Nanobody design against a Sporosarcina YpoC-like domain-containing protein

Target, the YpoC-like domain-containing protein from Sporosarcina: MLNYKNRDHEVLNSYWDKWLGLSDEIAAALKQKDRKVVPLMETAINNYSEMLSSFVFIEPTAVEDTSQAIEPLNGHERLLFIREKMNREFAYIQLKALYSEAQKKAVSLLARNMIKSR

Starting nanobody, numbered sequentially along the chain: QVQLQESGGGLVQAGGSLRLSCAASGSISSIARMGWYRQAPGKQRELVAAIVSSGITRYANSVKGRFTISRDNAANTVYLQMNSLKPEDTAVYYCNVAQYSVDLGFQDYWGQGTQVTVSS

The predicted pose of the binder on its target:
């Protein structure tokens, strides 16, 4: 029996909505060559890490760590590289990709849990 | 590094109750996932219950309705209230903390385990 609840979607959406706001601010800062791009990217990187930490998908009988279930391919290596280059447009583009890939995986997992619960 | 201190195990008769506690210290994230796993002799370690800082919980089917997981976020402490215990609940119970950080990526920490023995 699956214990999935609507609150998983709310938690995911909270992190995603924060990212959308940060993404707009970062894009504007990059266009204007504003130095606030670095603290904005730091905030976005931390928000990404919190999203990965807070998402839980546990099979009823499985032991596997569900936080890894939404991490994109090579995600940690990519994140470290992004942090090294936070003032660059390239790093923003890569962070956007990480967010999109993780969100897609999370939505897919949540949809599968809803199907199983029927 | 995260250090885990478990307590609350012991011997109890079937139908009885126990409360497990696990305090986490060190570089633990305020949003880390905390949980309990168990391992009976000759069996693989299995999830019992998990809870995230937002309060979302998950339970193994075998313990649903009998066990309750809770956490004190300020104290970084997770609890497992085990009611209506059965001999098949006999196992070593392990506290687990899982988190993700930029510096270390995925991190998975385990306690040393506490024995729960339920006599018939």
């Amino acid at each position: 029996m699956l214990n999935y609840k609507n609150r998983d979607h709310e938690v995911l959406n909270s992190y995603w909505d924060k990212w959308l706001g940060l993404s707009d601010e970062i894009a504007a800062a990059l266009k204007q060559k504003d130095r606030k791009v670095v603290p904005l990217m730091e905030t976005a990187i931390n928000n990404y890490s919190e999203m990965l930490s807070s998402f839980v998908f546990i099979e009823p009988t499985a032991v596997e760590d569900t936080s890894q279930a939404i991490e994109p391919l090579n995600g940690h290596e990519r994140l470290l590289f992004i942090r090294e280059k936070m003032n660059r447009e390239f790093a923003y583009i890569q962070l956007k990709a990480l967010y999109s890939e993780a969100q897609k995986k999370a939505v897919s997992l949540l949809a599968r849990n809803m199907i199983k619960s029927r | 590094q995260v250090q885990l201190q478990e307590s609350g195990g012991g011997l109890v008769q079937a139908g009885g109750s126990l409360r497990l506690s696990c305090a986490a210290s060190g570089s633990i994230s305020s949003i880390a996932r905390m949980g309990w796993y168990r391992q009976a002799p000759g069996k693989q370690r299995e999830l019992v219950a998990a809870i995230v800082s937002s309060g979302i919980t998950r339970y193994a089917n075998s313990v649903k309705g009998r066990f309750t997981i809770s956490r004190d976020n300020a104290a970084n402490t997770v609890y497992l209230q085990m009611n209506s215990l059965k001999p098949e609940d006999t196992a070593v119970y392990y506290c687990n903390v899982a988190q993700y950080s930029v510096d270390l990526g995925f991190q998975d920490y385990w306690g040393q385990g506490t024995q729960v023995t339920v006599s018939s």

All structures and outcomes here are computed predictions, not experimental measurements.

Round 1. The starting nanobody receives p.Ile31Leu in CDR1 and p.Tyr100Gln in CDR3. Ile31 rests on target Glu50. Tyr100 lies against target Ser49, Leu52, Ser53, Glu71 and Leu79, hydrogen bonding to Glu71 and, through backbone, to Ser53. Predicted affinity is much lower, so both mutations are dropped. No reliable pose emerges. Losing the well-connected ring is a plausible cause, though the mutations are not separated.

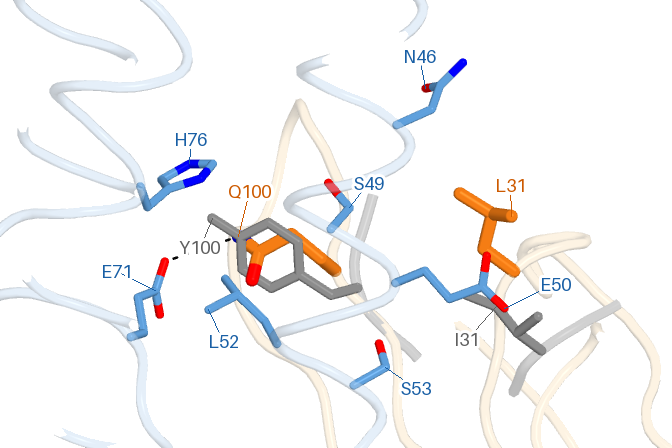
p.Ile31Leu and p.Tyr100Gln near target Glu50, Leu52 and Glu71, with old side chains gray, new ones orange and target residues blue. In every panel, a dashed line is a polar contact in that particular model; the discussion ignores those that don't recur across predictions.

Round 2. p.Phe106Gly removes a CDR3 ring that contacts target Asp65 and Gln68. The parent stays, as predicted affinity is lower. Gly106 makes a backbone hydrogen bond with Gln68, and binder Tyr37 and Asp103 gain contacts, but these apparently cannot replace the ring's packing.

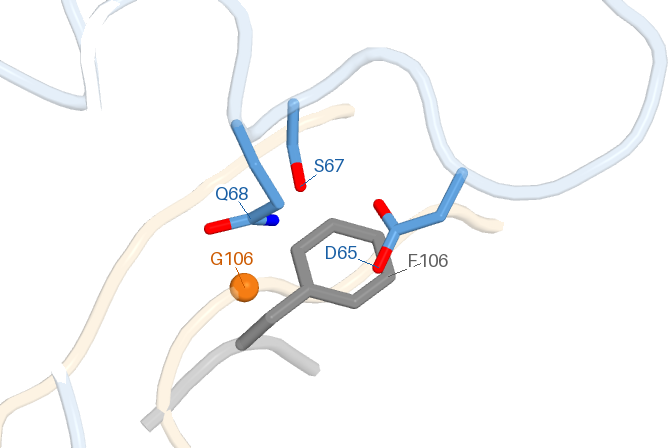
p.Phe106Gly beside target Asp65, Ser67 and Gln68.

Round 3. In CDR1, p.Arg33Pro replaces a long, charged side chain that leans on target Val56. Predicted affinity is higher, and this variant becomes the parent. In a shifted pose, Pro33 meets target Ser53, Val56 and Phe57, and framework Leu47 also reaches Phe57, while binder Ile31 leaves target Glu50. A compact, nonpolar ring probably suits this largely hydrophobic helix surface better than a charge.

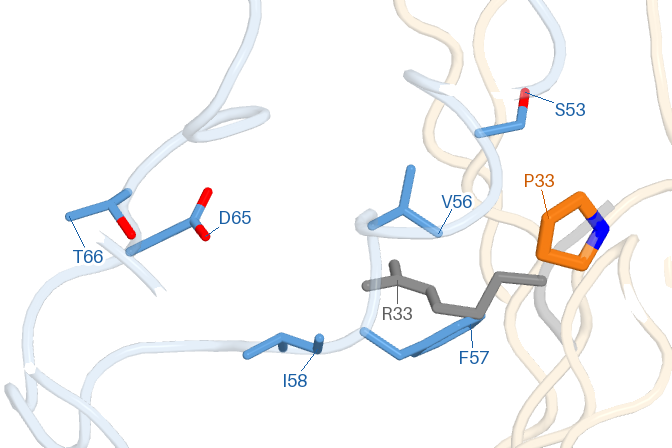
p.Arg33Pro with target Ser53, Val56 and Phe57.

Round 4. p.Gly35Asn is paired with p.Tyr100Gln. Gly35, in CDR1, only grazes target Phe57, while Tyr100 now contacts target Ser49, Leu52, Glu71, His76 and Leu79 and retains its hydrogen bonds. The pair gives much lower predicted affinity and is discarded. Again the complex cannot be placed reliably. Gln100 is shared with round 1, which casts suspicion on it without clearing Asn35.

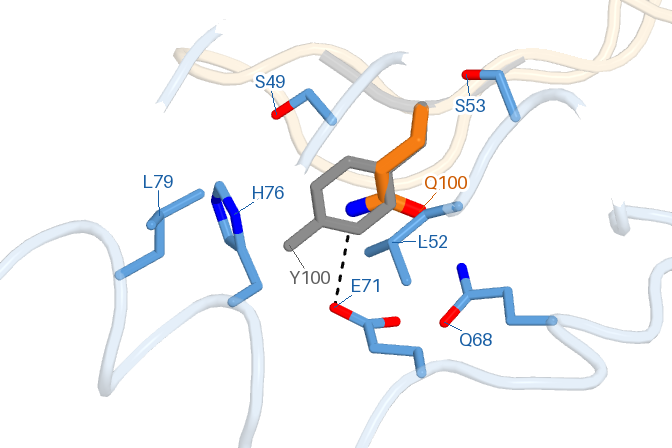
p.Tyr100Gln among target Leu52, Glu71, His76 and Leu79.

Round 5. Arg58 in CDR2, changed by p.Arg58Met, forms a salt bridge with target Asp8 and touches target Ile58. With methionine, predicted affinity is lower, and arginine is kept. Met58 settles on target Phe57, the pose moves, and binder Tyr100 and Val102 lose some packing. The charge pair likely helps hold the nanobody in position.

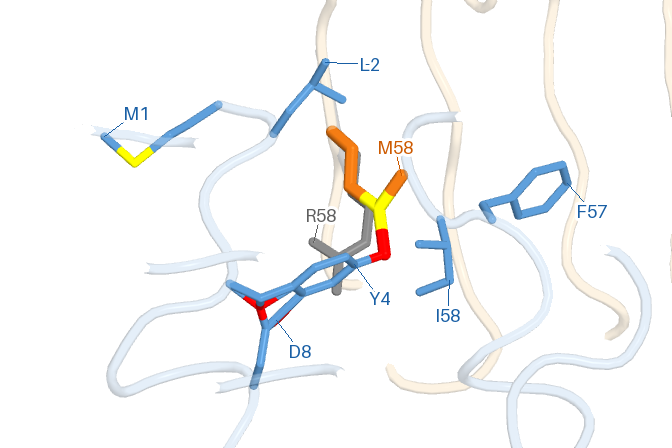
p.Arg58Met near target Asp8, Phe57 and Ile58.

Round 6. p.Val102Leu lengthens a CDR3 residue that sits against target Ile45, Leu79 and Arg83 and makes a backbone hydrogen bond with target His76. Predicted affinity is lower, leaving the parent in place. Leu102 adds a backbone hydrogen bond with Arg83 but loses Leu79, suggesting that the shorter valine fits better between these helices.

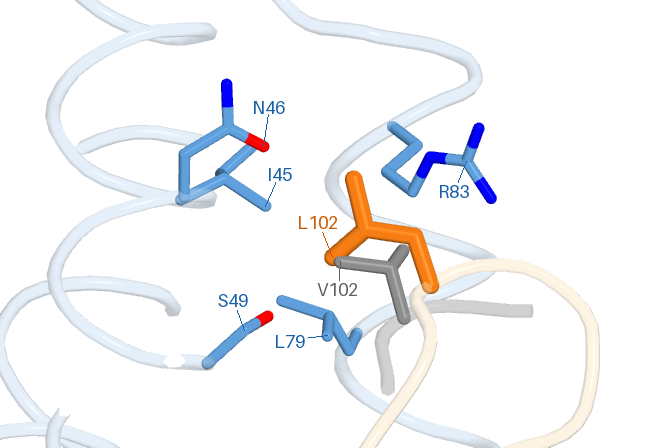
p.Val102Leu beside target Ile45, Leu79 and Arg83.

Round 7. CDR3 takes p.Tyr100Leu and p.Gly105Pro together. Tyr100 occupies its site between target Leu52 and Glu71, and Gly105 makes a backbone hydrogen bond with target His76. Neither is kept, because predicted affinity is much lower. There is no dependable pose to inspect. Leucine lacks the ring and hydroxyl, while proline restricts the backbone and has no amide hydrogen, so either could be responsible.

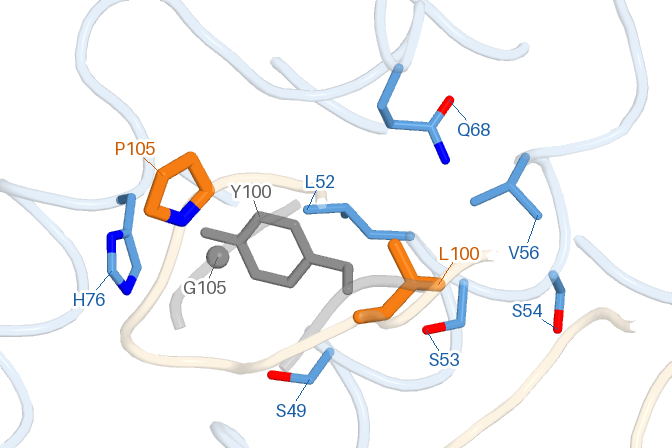
p.Tyr100Leu and p.Gly105Pro, overlaid on the parent's pose, near target Leu52, Ser53 and His76.

Round 8. p.Tyr100Phe removes the hydroxyl from the residue that bonds to target Glu71, and p.Leu104Gln alters a CDR3 residue that just brushes target His76. The result is lower predicted affinity, and the parent is unchanged. Phe100 holds on to target Ser49, Leu52, Ser53 and Leu79 but loses Glu71 and His76. Gln104 remains peripheral, so the missing hydrogen bond is the likelier cause.

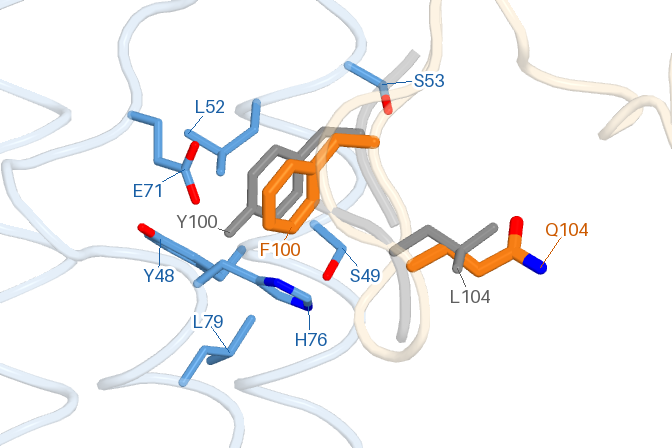
p.Tyr100Phe and p.Leu104Gln with target Leu52, Glu71 and His76.

Round 9. On its own, p.Leu104Ala trims the side chain that skims target His76. Predicted affinity comes out lower, so Leu104 remains. Ala104 has equally little contact, and binder Ile31 and Asp103 even gain interactions. The contacts do not explain this result.

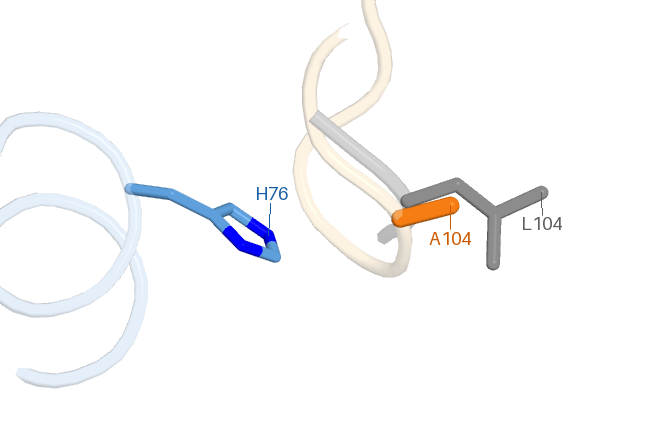
p.Leu104Ala next to target His76.

Round 10. p.Ala98Trp enlarges a CDR3 residue resting on target Val56, while p.Tyr100Val shrinks the one spanning target Leu52 and Glu71. Predicted affinity is much lower, and both are set aside. The model finds no convincing pose. Crowding by tryptophan, a gap left by valine, or both could account for this.

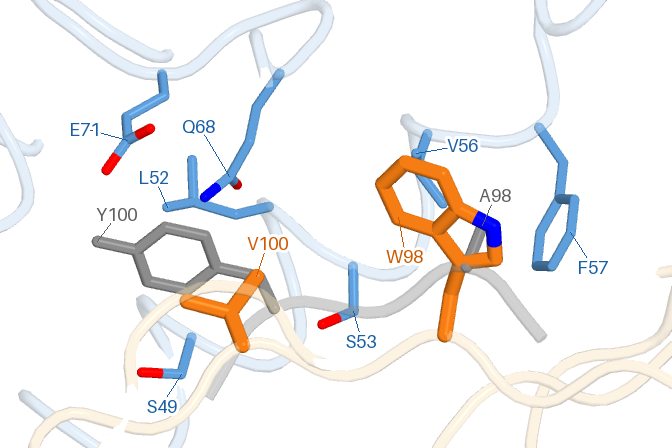
p.Ala98Trp and p.Tyr100Val near target Leu52, Val56 and Glu71.

Round 11. p.Pro33Glu substitutes the CDR1 residue lying on target Ser53, Val56 and Phe57. Proline stays, since glutamate gives much lower predicted affinity. No trustworthy pose is obtained. Taken with the original arginine, this suggests that the patch disfavors long, charged side chains of either sign, although proline's rigidity may also matter.

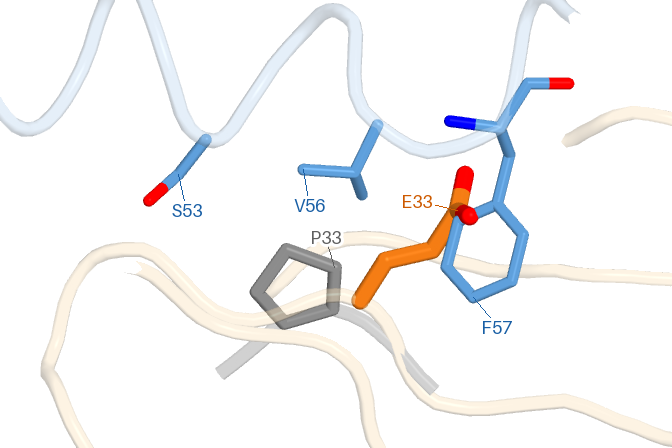
p.Pro33Glu, overlaid on the parent's pose, beside target Ser53, Val56 and Phe57.

Round 12. p.Phe106Tyr adds a hydroxyl to the ring that contacts target Gln68 in this parent. Predicted affinity is lower, and the mutation is dropped. Tyr106 touches both Gln68 and target Val56, but the pose shifts, taking binder Tyr37 off target Phe57 and binder Arg58 off target Ile58. Accommodating the hydroxyl may cost packing elsewhere.

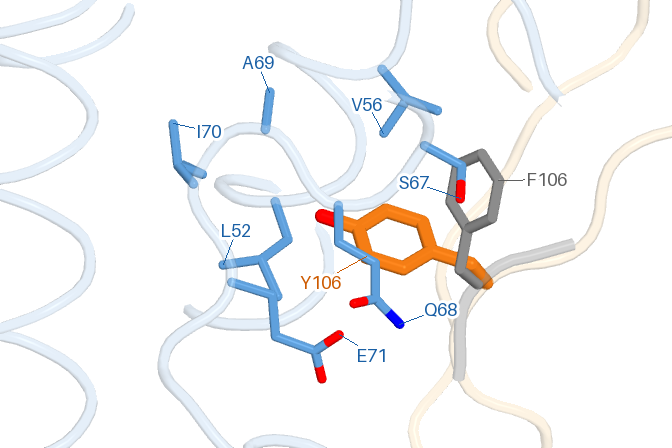
p.Phe106Tyr with target Val56, Ser67 and Gln68.

Round 13. p.Tyr100Phe now appears alone, at the residue hydrogen bonded to target Glu71. The parent is retained because predicted affinity is lower. As in round 8, the ring stays on target Ser49, Leu52 and Leu79 but loses Glu71 and His76, and binder Val102 leaves target Ile45. Removing the hydroxyl is therefore enough to incur a penalty, probably through the lost bond to Glu71.

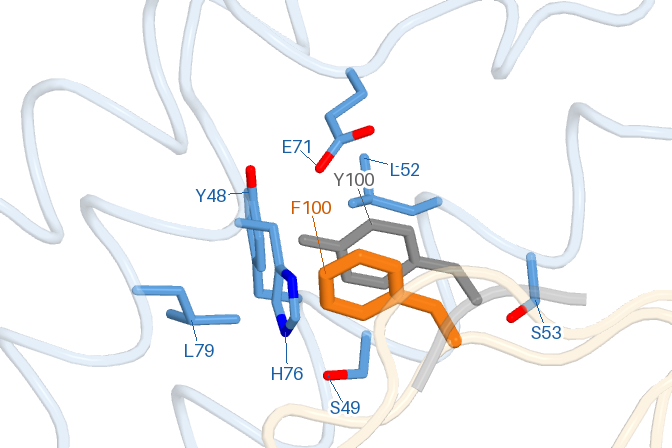
p.Tyr100Phe among target Ser49, Leu52, Glu71 and Leu79.

Round 14. p.Ser53Thr in CDR2 accompanies p.Tyr100Arg. Binder Ser53 lightly touches target Ser53 and Ser54, and Tyr100 supplies ring packing around target Leu52 plus its hydrogen bonds. Together they give much lower predicted affinity and are not carried forward. Thr53 rests on target Ser53. Arg100 forms a salt bridge with target Glu71 but loses tyrosine's other contacts. Charge pairing seems a poor substitute for the ring, though threonine's share is unknown.

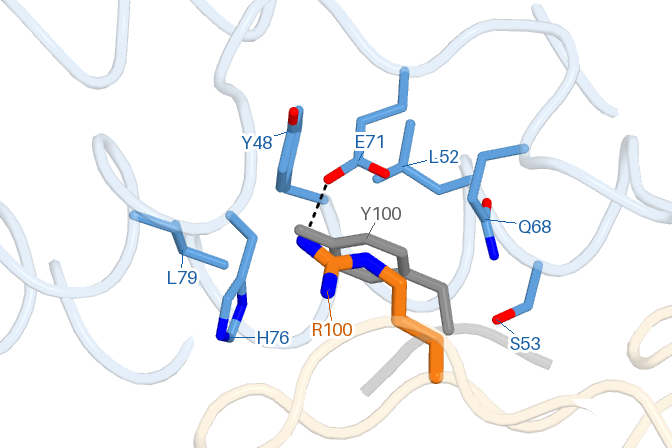
p.Tyr100Arg near target Leu52, Glu71 and His76.

Round 15. CDR3 receives p.Ala98Pro and p.Leu104Thr. Ala98 contacts target Val56, and Leu104 makes only glancing contact with target His76. With both, predicted affinity is higher, making this the new parent. Pro98 covers Val56 and target Phe57, while Thr104 stays marginal. Binder Ile31, Pro33 and Val52 pick up target Glu50, Ser54 and Val11, respectively, as some packing by Pro33, Tyr100 and Val102 is lost. Proline may add hydrophobic contact and stiffen the loop, but neither mutation is tested alone.

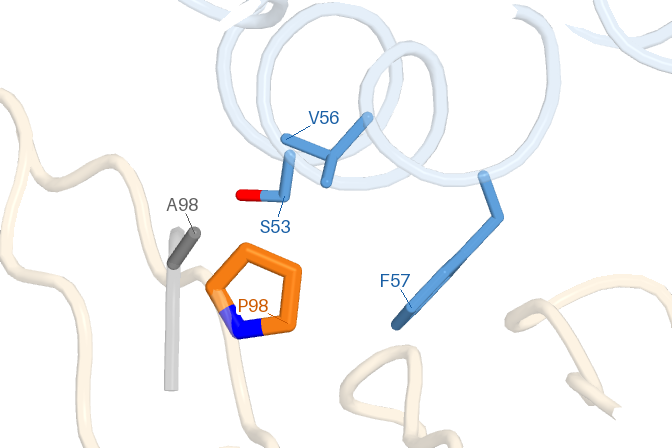
p.Ala98Pro against target Ser53, Val56 and Phe57.

Round 16. p.Phe106Lys replaces the ring, now seated on target Val56, Ser67 and Gln68, with a flexible, charged chain. Predicted affinity is much lower, so the parent stands. Lys106 contacts target His76 instead, the pose changes, and binder Ser53 loses a hydrogen bond to target Tyr15. Together with glycine and tyrosine, this points to a preference for a nonpolar ring here.

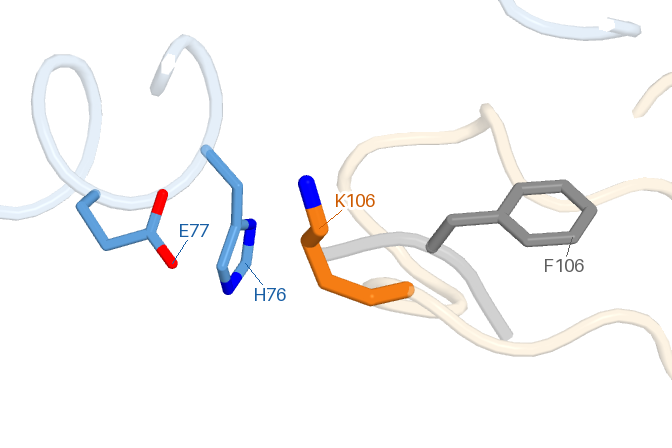
p.Phe106Lys near target His76 and Glu77, with the parent overlaid on the new pose.

The best design is the round 15 variant, carrying p.Arg33Pro, p.Ala98Pro and p.Leu104Thr. Its predicted affinity is higher than that of the starting nanobody, and its modelled interface is moderately confident.

Final sequence: QVQLQESGGGLVQAGGSLRLSCAASGSISSIAPMGWYRQAPGKQRELVAAIVSSGITRYANSVKGRFTISRDNAANTVYLQMNSLKPEDTAVYYCNVPQYSVDTGFQDYWGQGTQVTVSS

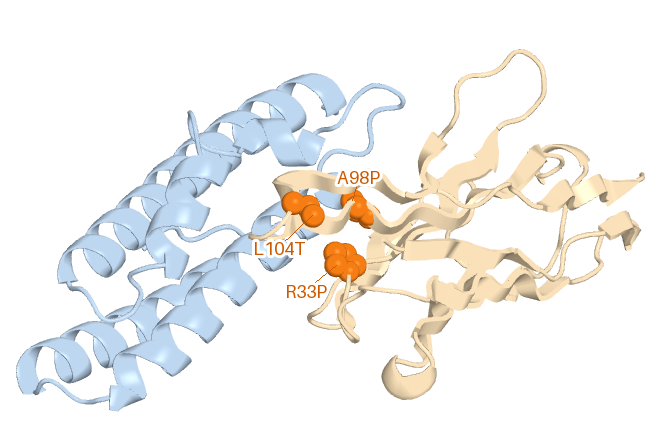
The whole final complex, with the target pale blue, the binder pale orange and side chains that differ from the start as orange spheres.

For this target, the predictions favor tyrosine at binder position 100, with its ring on target Ser49 and Leu52 and its hydroxyl available to Glu71. Phenylalanine lowers predicted affinity, and every nonaromatic replacement, always made alongside another mutation, lowers it greatly. Nearby, the preferred CDR3 has a compact Val102 against target Leu79, Leu80 and Arg83, and Phe106 against target Val56, Ser67 and Gln68. It also retains the salt bridge from Asp103 to target Arg83 and the backbone bond from Gly105 to target His76, though neither is tested in isolation.

Around target Val56 and Phe57, the predictions favor compact, nonpolar side chains: Pro33 and, together with Thr104, Pro98. Binder Tyr37, Leu47 and Ala50 complete the packing on Phe57. In CDR2, the preferred residue at 58 is arginine, paired with target Asp8. Changes to avoid are a charge at 33, a neutral methionine at 58, a longer leucine at 102, alanine at 104, and removing the ring or adding polarity at 106.